Biochemist: This nanobody covers a largely helical surface of a bacterial polyhydroxyalkanoic acid system protein, rich in lysines and aromatic rings.

The target is: MSMHIDFPTRLPVSEAKARLQRLGEYLQAKHGIGVAWQGDEGTIRGRYLVVAIEGTVSVREGMVTFDGKDPGLLWRSKAKEYLTHKMSKYLDPAVPIDMLPSA

The starting binder, our first incumbent, is: EVQLLESGGGEVQPGGSLRLSCAASGFDLEDDLMSWYRQAPGKQREWVSEIKILGGTKYAESVKGRFTISRDNAKNTLYLQMSSLRAEDTAVYYCAKSDSSEPGGIPDHWGQGTLVTVKP

The two are predicted to dock like this:
Amino acid sequence: MSMHIDFPTRLPVSEAKARLQRLGEYLQAKHGIGVAWQGDEGTIRGRYLVVAIEGTVSVREGMVTFDGKDPGLLWRSKAKEYLTHKMSKYLDPAVPIDMLPSA
Amino acid sequence: EVQLLESGGGEVQPGGSLRLSCAASGFDLEDDLMSWYRQAPGKQREWVSEIKILGGTKYAESVKGRFTISRDNAKNTLYLQMSSLRAEDTAVYYCAKSDSSEPGGIPDHWGQGTLVTVKP
């Protein structure tokens, strides 16, 4: 099973990507979650607590899309809630990039 | 830079209620173990309550049923709702952060503290 979530954004692609790169640095430092970027697509791999994380994030005009491995019934809602909170914060144009947590 | 700032302390009569707040900056508090400690005059700092990354809570026996720890991840704020307060709850209350990679939950950052006084 997979988990697919779309996050609308008004940010330009280059700015959305920069903010998501900052989120990736934070997640690497905090949880050991790696994101490897190729163009406007990031490949995600790591662990959050005991849950294996695998997926991709892609950035295009107007939209950021996450496609990842469904962590199963026990973790699905927590994973979605966590991801939604981070995306809402990092893609919020009212939040200056300097105020976002980083590595 | 990680910062923790407690507020909401004050004087209260026995049986009263207070809500303590801890504003966090420099990290997202949902990603770490967050806890409340307290230190009465002349005593050692003691653990009061914690909320784990996934939301599970634990309480010291002396406060169980009277205190509720919670958080608001959107506001990056930790709370301690205190009710049925007793004179023995008089203390400076500290917010503490423990890195998620540290087993055993040893705090690595502390706030300045907020004083709670329960009048005898």

Structural biologist: Numbering runs sequentially along each chain, without an antibody scheme. All structures and binding changes here are computed, with no measurement to confirm them.

Biochemist: Does E30->N + D31->L, in CDR1, make this a better binder?

Structural biologist: No, a worse one is predicted. Both binder acids form salt bridges with target K86, and D31 hydrogen-bonds to target Y26, H31 and Y82. The candidate cannot be placed reliably, plausibly because both charges disappear and leucine's side chain cannot hydrogen-bond.

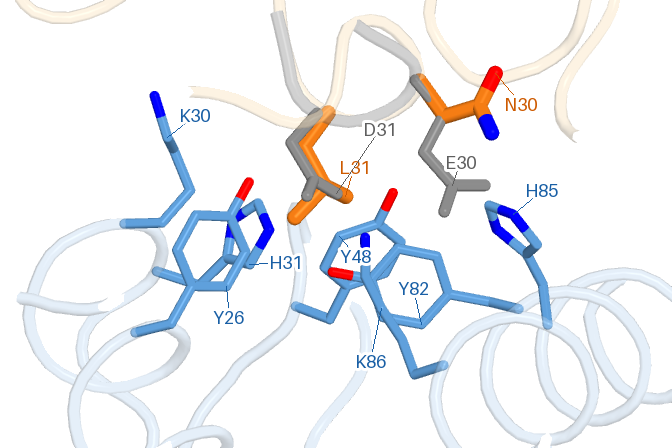
E30->N + D31->L overlaid on the earlier pose, with old side chains gray, new ones orange, and target residues, including Y26, H31, Y82 and K86, blue. The close-ups each come from a single predicted structure, whose polar contacts are dashed; the text follows the consensus of the predictions, so the two can differ.

Biochemist: Should I expect D32->Y + L54->I + I106->S + D108->S to boost binding?

Structural biologist: No, expect a decline. In the incumbent, D32 pairs with target K30 and CDR2's L54 rests against target L49 and W75, while the two CDR3 residues make no lasting contact. No dependable arrangement emerges to show which substitution hurts.

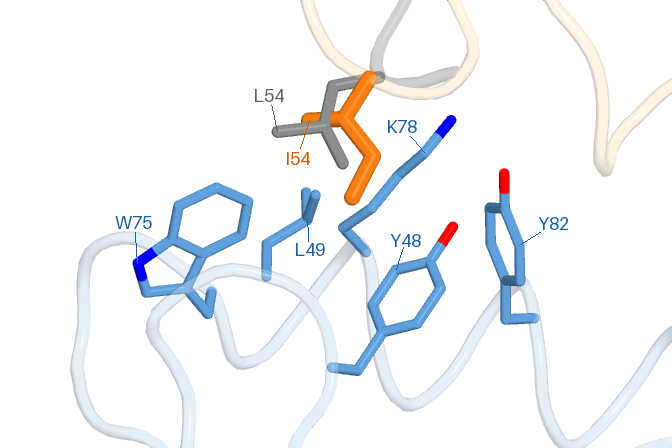
L54->I beside target L49, W75 and K78.

Biochemist: Tell me plainly whether D28->F + D31->Y helps or harms binding.

Structural biologist: Harms, by prediction. Binder D28 bridges to target K86 and K89, and D31 also pairs with K86. Neutral rings probably suit these lysines less well, though their placement is uncertain.

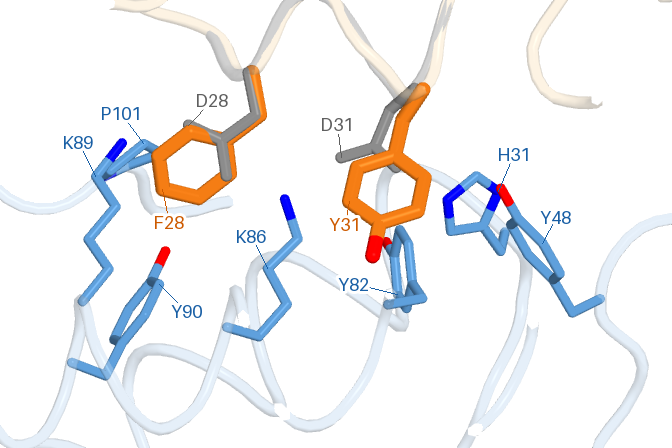
D28->F + D31->Y overlaid on the earlier pose, near target Y82, K86 and K89.

Biochemist: Which direction does binding move with K52->P + G56->F, in CDR2?

Structural biologist: Upward in the model, making this the incumbent. Neither original residue holds a steady contact. Now F56 lies against target W75, and P52 grazes target Y48. The binder shifts: its I53 and L54 reach Y48, L54 leaves target L49, and framework N73 loses a backbone hydrogen bond to target H85. Ring-to-ring packing may contribute, but the two substitutions are not separated.

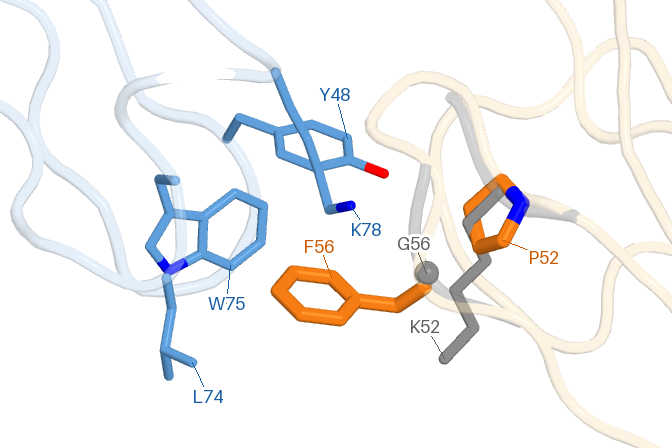
K52->P + G56->F near target Y48 and W75, with the old binder overlaid on the new pose.

Biochemist: Does D31->W + D32->W improve on this new incumbent?

Structural biologist: No, it is predicted to be far worse, with no trustworthy placement. Bulky indoles replace the acids paired with target K86 and K30, and probably disrupt binder D31's hydrogen-bond network.

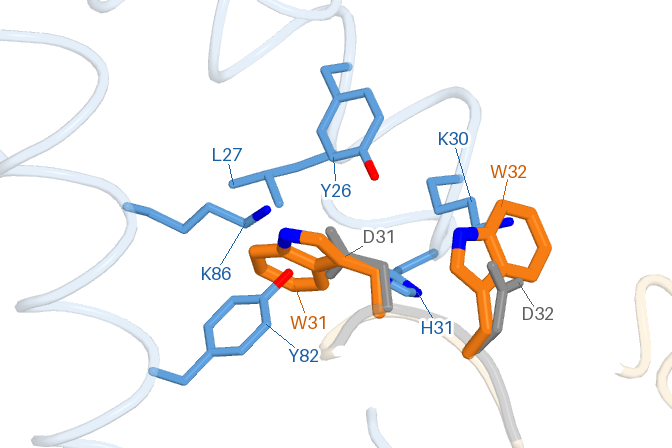
D31->W + D32->W overlaid on the earlier pose, near target Y26, K30 and K86.

Biochemist: Should I expect a boost from D32->Y + P52->D?

Structural biologist: No, expect a steep decline. The binder gives up a salt bridge to target K30, and an acid replaces the proline beside target Y48. Losing proline might loosen CDR2, but the modelled complex is too uncertain to say.

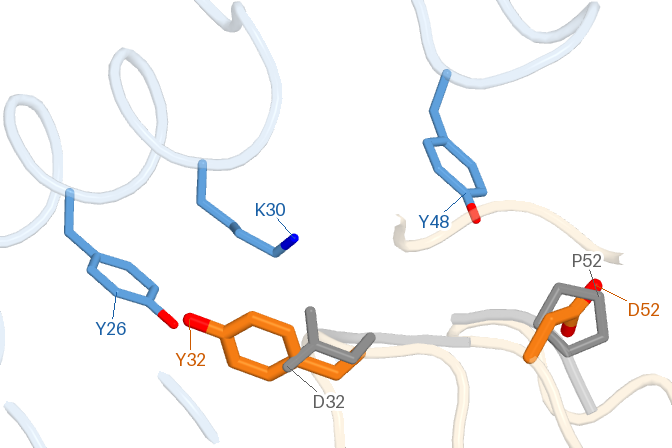
D32->Y + P52->D with target Y26, K30 and Y48.

Biochemist: Plainly, does D32->S + L54->I help or harm?

Structural biologist: Harms, the prediction says. Binder S32 only brushes target K30, where aspartate forms a salt bridge. I54 keeps leucine's contacts with target Y48 and W75 and adds a backbone hydrogen bond to Y48, but loses target K78. The losses apparently outweigh that gain.

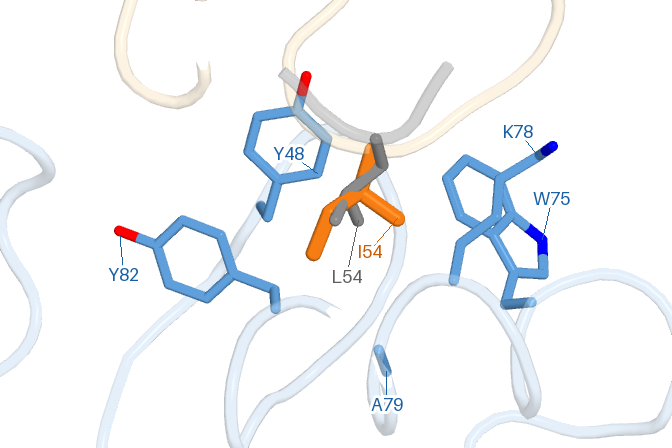
L54->I among target Y48, W75 and K78.

Biochemist: Which way does binding move with D32->E + I53->V?

Structural biologist: Nowhere; predicted binding stays about flat, and the incumbent remains. The longer acid preserves the salt bridge to target K30. Valine keeps isoleucine's contact with target Y48 and adds H31 and Y82, while binder N73 leaves target H85. Both substitutions conserve the chemistry, which may explain the tie.

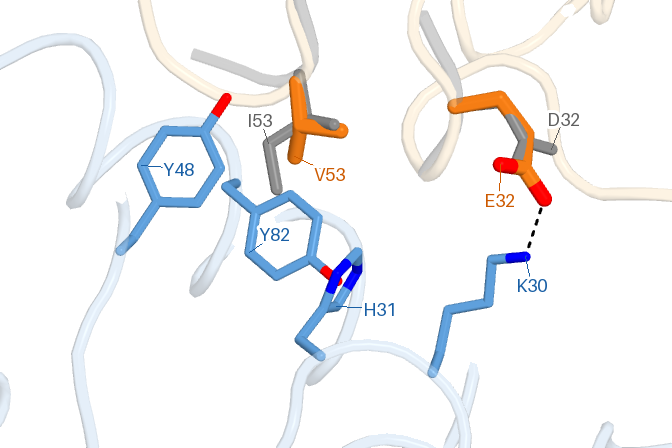
D32->E + I53->V with target K30, H31, Y48 and Y82.

Biochemist: Does L54->F + F56->G make a better binder?

Structural biologist: No, a much worse one is predicted, without a convincing fit. Binder L54 nestles against target Y48, W75 and K78, and F56 also meets W75. Glycine removes that ring and adds flexibility, which a larger residue at 54 apparently cannot offset.

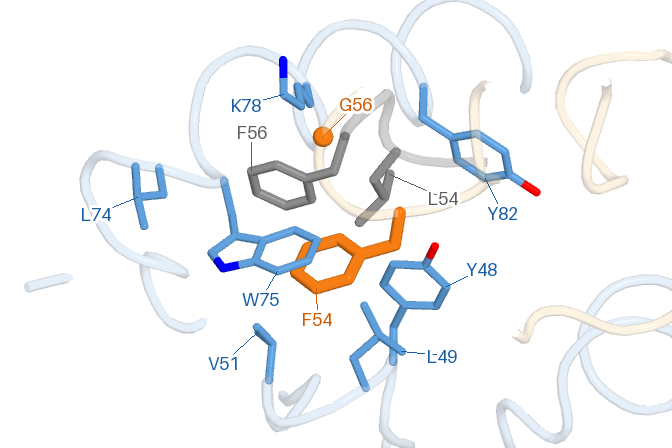
L54->F + F56->G overlaid on the earlier pose, near target Y48, W75 and K78.

Biochemist: Should I expect D32->F + L54->F to boost binding?

Structural biologist: No, expect a decline. F54 keeps target Y48 and W75, trading K78 for Y82. F32 leans on target K30, but that lysine loses its salt bridges to binder D32 and D99, a plausible cost.

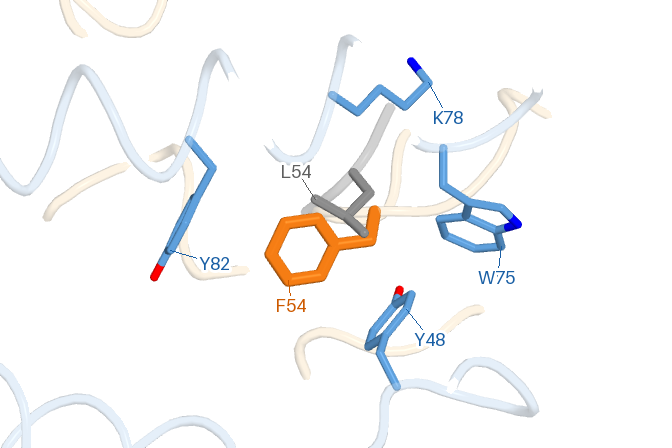
L54->F among target Y48, W75, K78 and Y82.

Biochemist: Tell me whether D28->K + G55->F + F56->N + S101->N helps or harms.

Structural biologist: Harms greatly, in the model. Lysine could repel target K86 and K89, the aspartate's partners, and the ring against target W75 disappears. Binder G55, skimming target K78, and S101, with a backbone hydrogen bond to target Y48, change too. Without a reliable structure, blame stays unassigned.

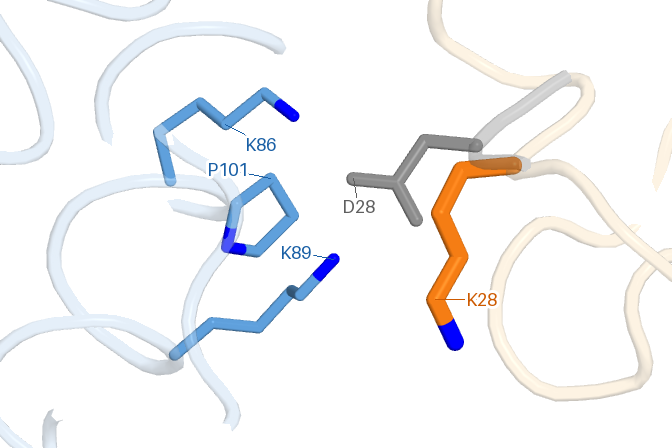
D28->K near target K86 and K89.

Biochemist: Where does binding go with D31->L + S101->W?

Structural biologist: Sharply downward, by prediction, with no settled orientation. Leucine cannot reproduce aspartate's polar bonds to target Y26, H31, Y82 and K86, and tryptophan may crowd the spot where serine meets target Y48.

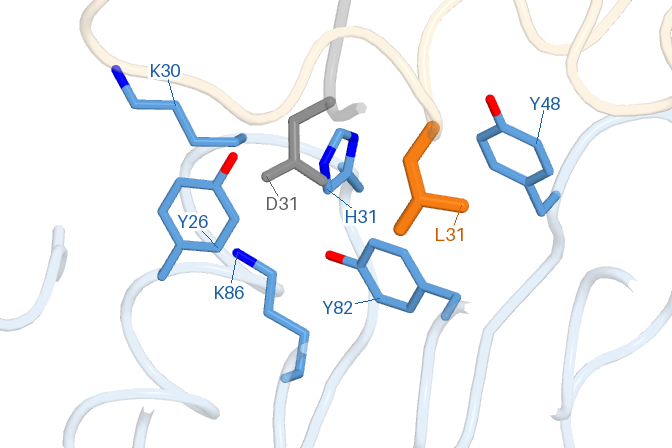
D31->L among target Y26, H31, Y82 and K86.

Biochemist: Does D31->Y + G55->D make the binder better?

Structural biologist: No, far worse is the prediction, and the new contacts are unclear. An acid near target K78, which glycine scarcely reaches, seemingly cannot compensate for losing binder D31. Tyrosine can hydrogen-bond, but is large and uncharged.

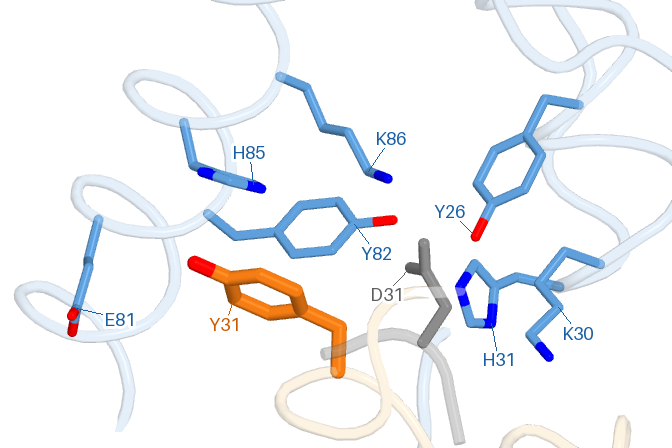
D31->Y among target Y26, H31, Y82 and K86.

Biochemist: Should I expect I53->W + P103->E to boost binding?

Structural biologist: Yes, a boost is predicted, and this candidate becomes the incumbent. Where isoleucine touches only target Y48, tryptophan spans H31, I33, Y48 and Y82. Binder G55 gains a backbone hydrogen bond to Y48, although some packing against target H85 and K86 goes. E103 loses proline's faint touch on target L49 and finds no steady partner, so the broad indole is the likelier contributor, though it is not tried alone.

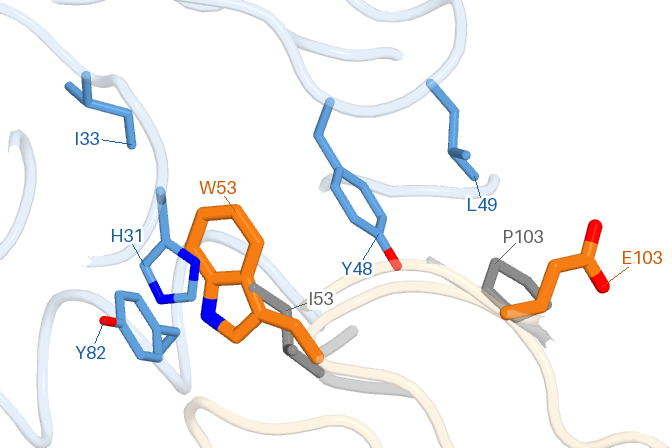
I53->W + P103->E with target H31, I33, Y48, L49 and Y82.

Biochemist: Does D31->L + D32->Y + W53->R + E102->R help or harm?

Structural biologist: Harms badly, as modelled, leaving no credible placement. The binder loses D31's network, D32's salt bridge and W53's packing; E102 only grazes target Y48. Added arginines may also suit this lysine-rich surface poorly.

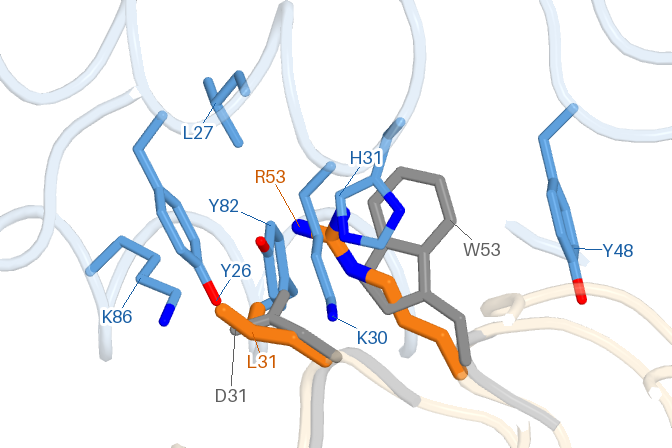
D31->L + W53->R overlaid on the earlier pose, near target H31, Y48, Y82 and K86.

Biochemist: Which direction does binding move with E30->R + G55->Y?

Structural biologist: Far downward, the model says. R30 pairs with target E81, but forfeits glutamate's hydrogen bond to target H85 and salt bridge to K86. Binder D28 also loses target K89. Y55 meets target W75 in place of glycine's backbone bond to Y48. The new contacts seem poor replacements.

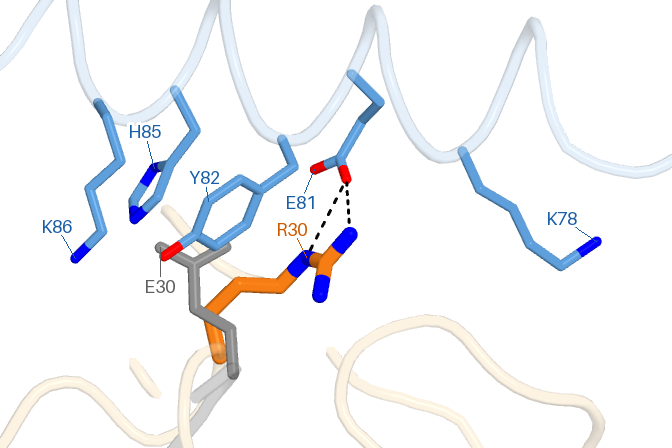
E30->R near target E81, H85 and K86.

Biochemist: Does E30->D + D32->Y + S101->P + G104->P make a better binder?

Structural biologist: Yes, it is predicted to, and it takes over as incumbent. The shorter acid keeps the bonds to target H85 and K86, while Y32 hydrogen-bonds to target K30 instead of forming a salt bridge. P101 swaps serine's hydrogen bonds to target H31 and Y48 for packing against H31; position 104 still has no steady contact. Binder E102 settles against target Y48, while L54 leaves target W75. The prolines may stiffen CDR3, but the contacts alone do not explain the gain.

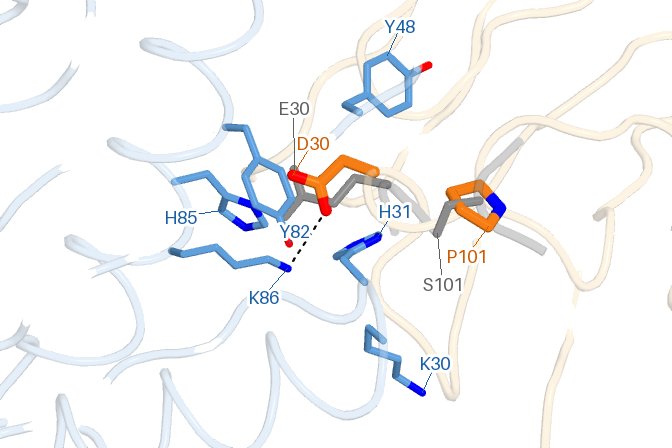
E30->D + S101->P with target H31, Y48, H85 and K86.

Biochemist: Which design is best overall?

Structural biologist: That one, predicted to be far better than the start, with moderate confidence in its interface. It carries E30->D + D32->Y + K52->P + I53->W + G56->F + S101->P + P103->E + G104->P.

Its sequence is: EVQLLESGGGEVQPGGSLRLSCAASGFDLDDYLMSWYRQAPGKQREWVSEIPWLGFTKYAESVKGRFTISRDNAKNTLYLQMSSLRAEDTAVYYCAKSDSPEEPGIPDHWGQGTLVTVKP

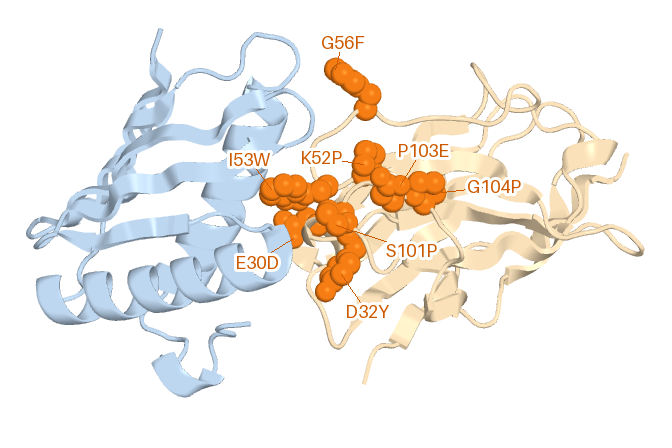
The whole final complex, with the target pale blue, the binder pale orange and side chains differing from the start as orange spheres.

Biochemist: So what does this target want from a binder?

Structural biologist: The predictions favor acids at binder positions 28, 30 and 31, facing the target helix bearing K86 and K89. Either acid serves at 30, whereas every candidate replacing D31 fares worse, though always alongside other substitutions. Position 32 need not be charged: acids or, in the right company, tyrosine can bond to target K30.

In CDR2, they favor broad hydrophobic contact: tryptophan at 53 against target H31, I33, Y48 and Y82, leucine at 54, and phenylalanine at 56 against target L74 and W75, with proline at 52 and glycine at 55. CDR3 adds P101 against target H31 and E102 against target Y48. They disfavor combinations that put positive or bulky neutral side chains in place of the three anchoring acids, or strip the rings from CDR2.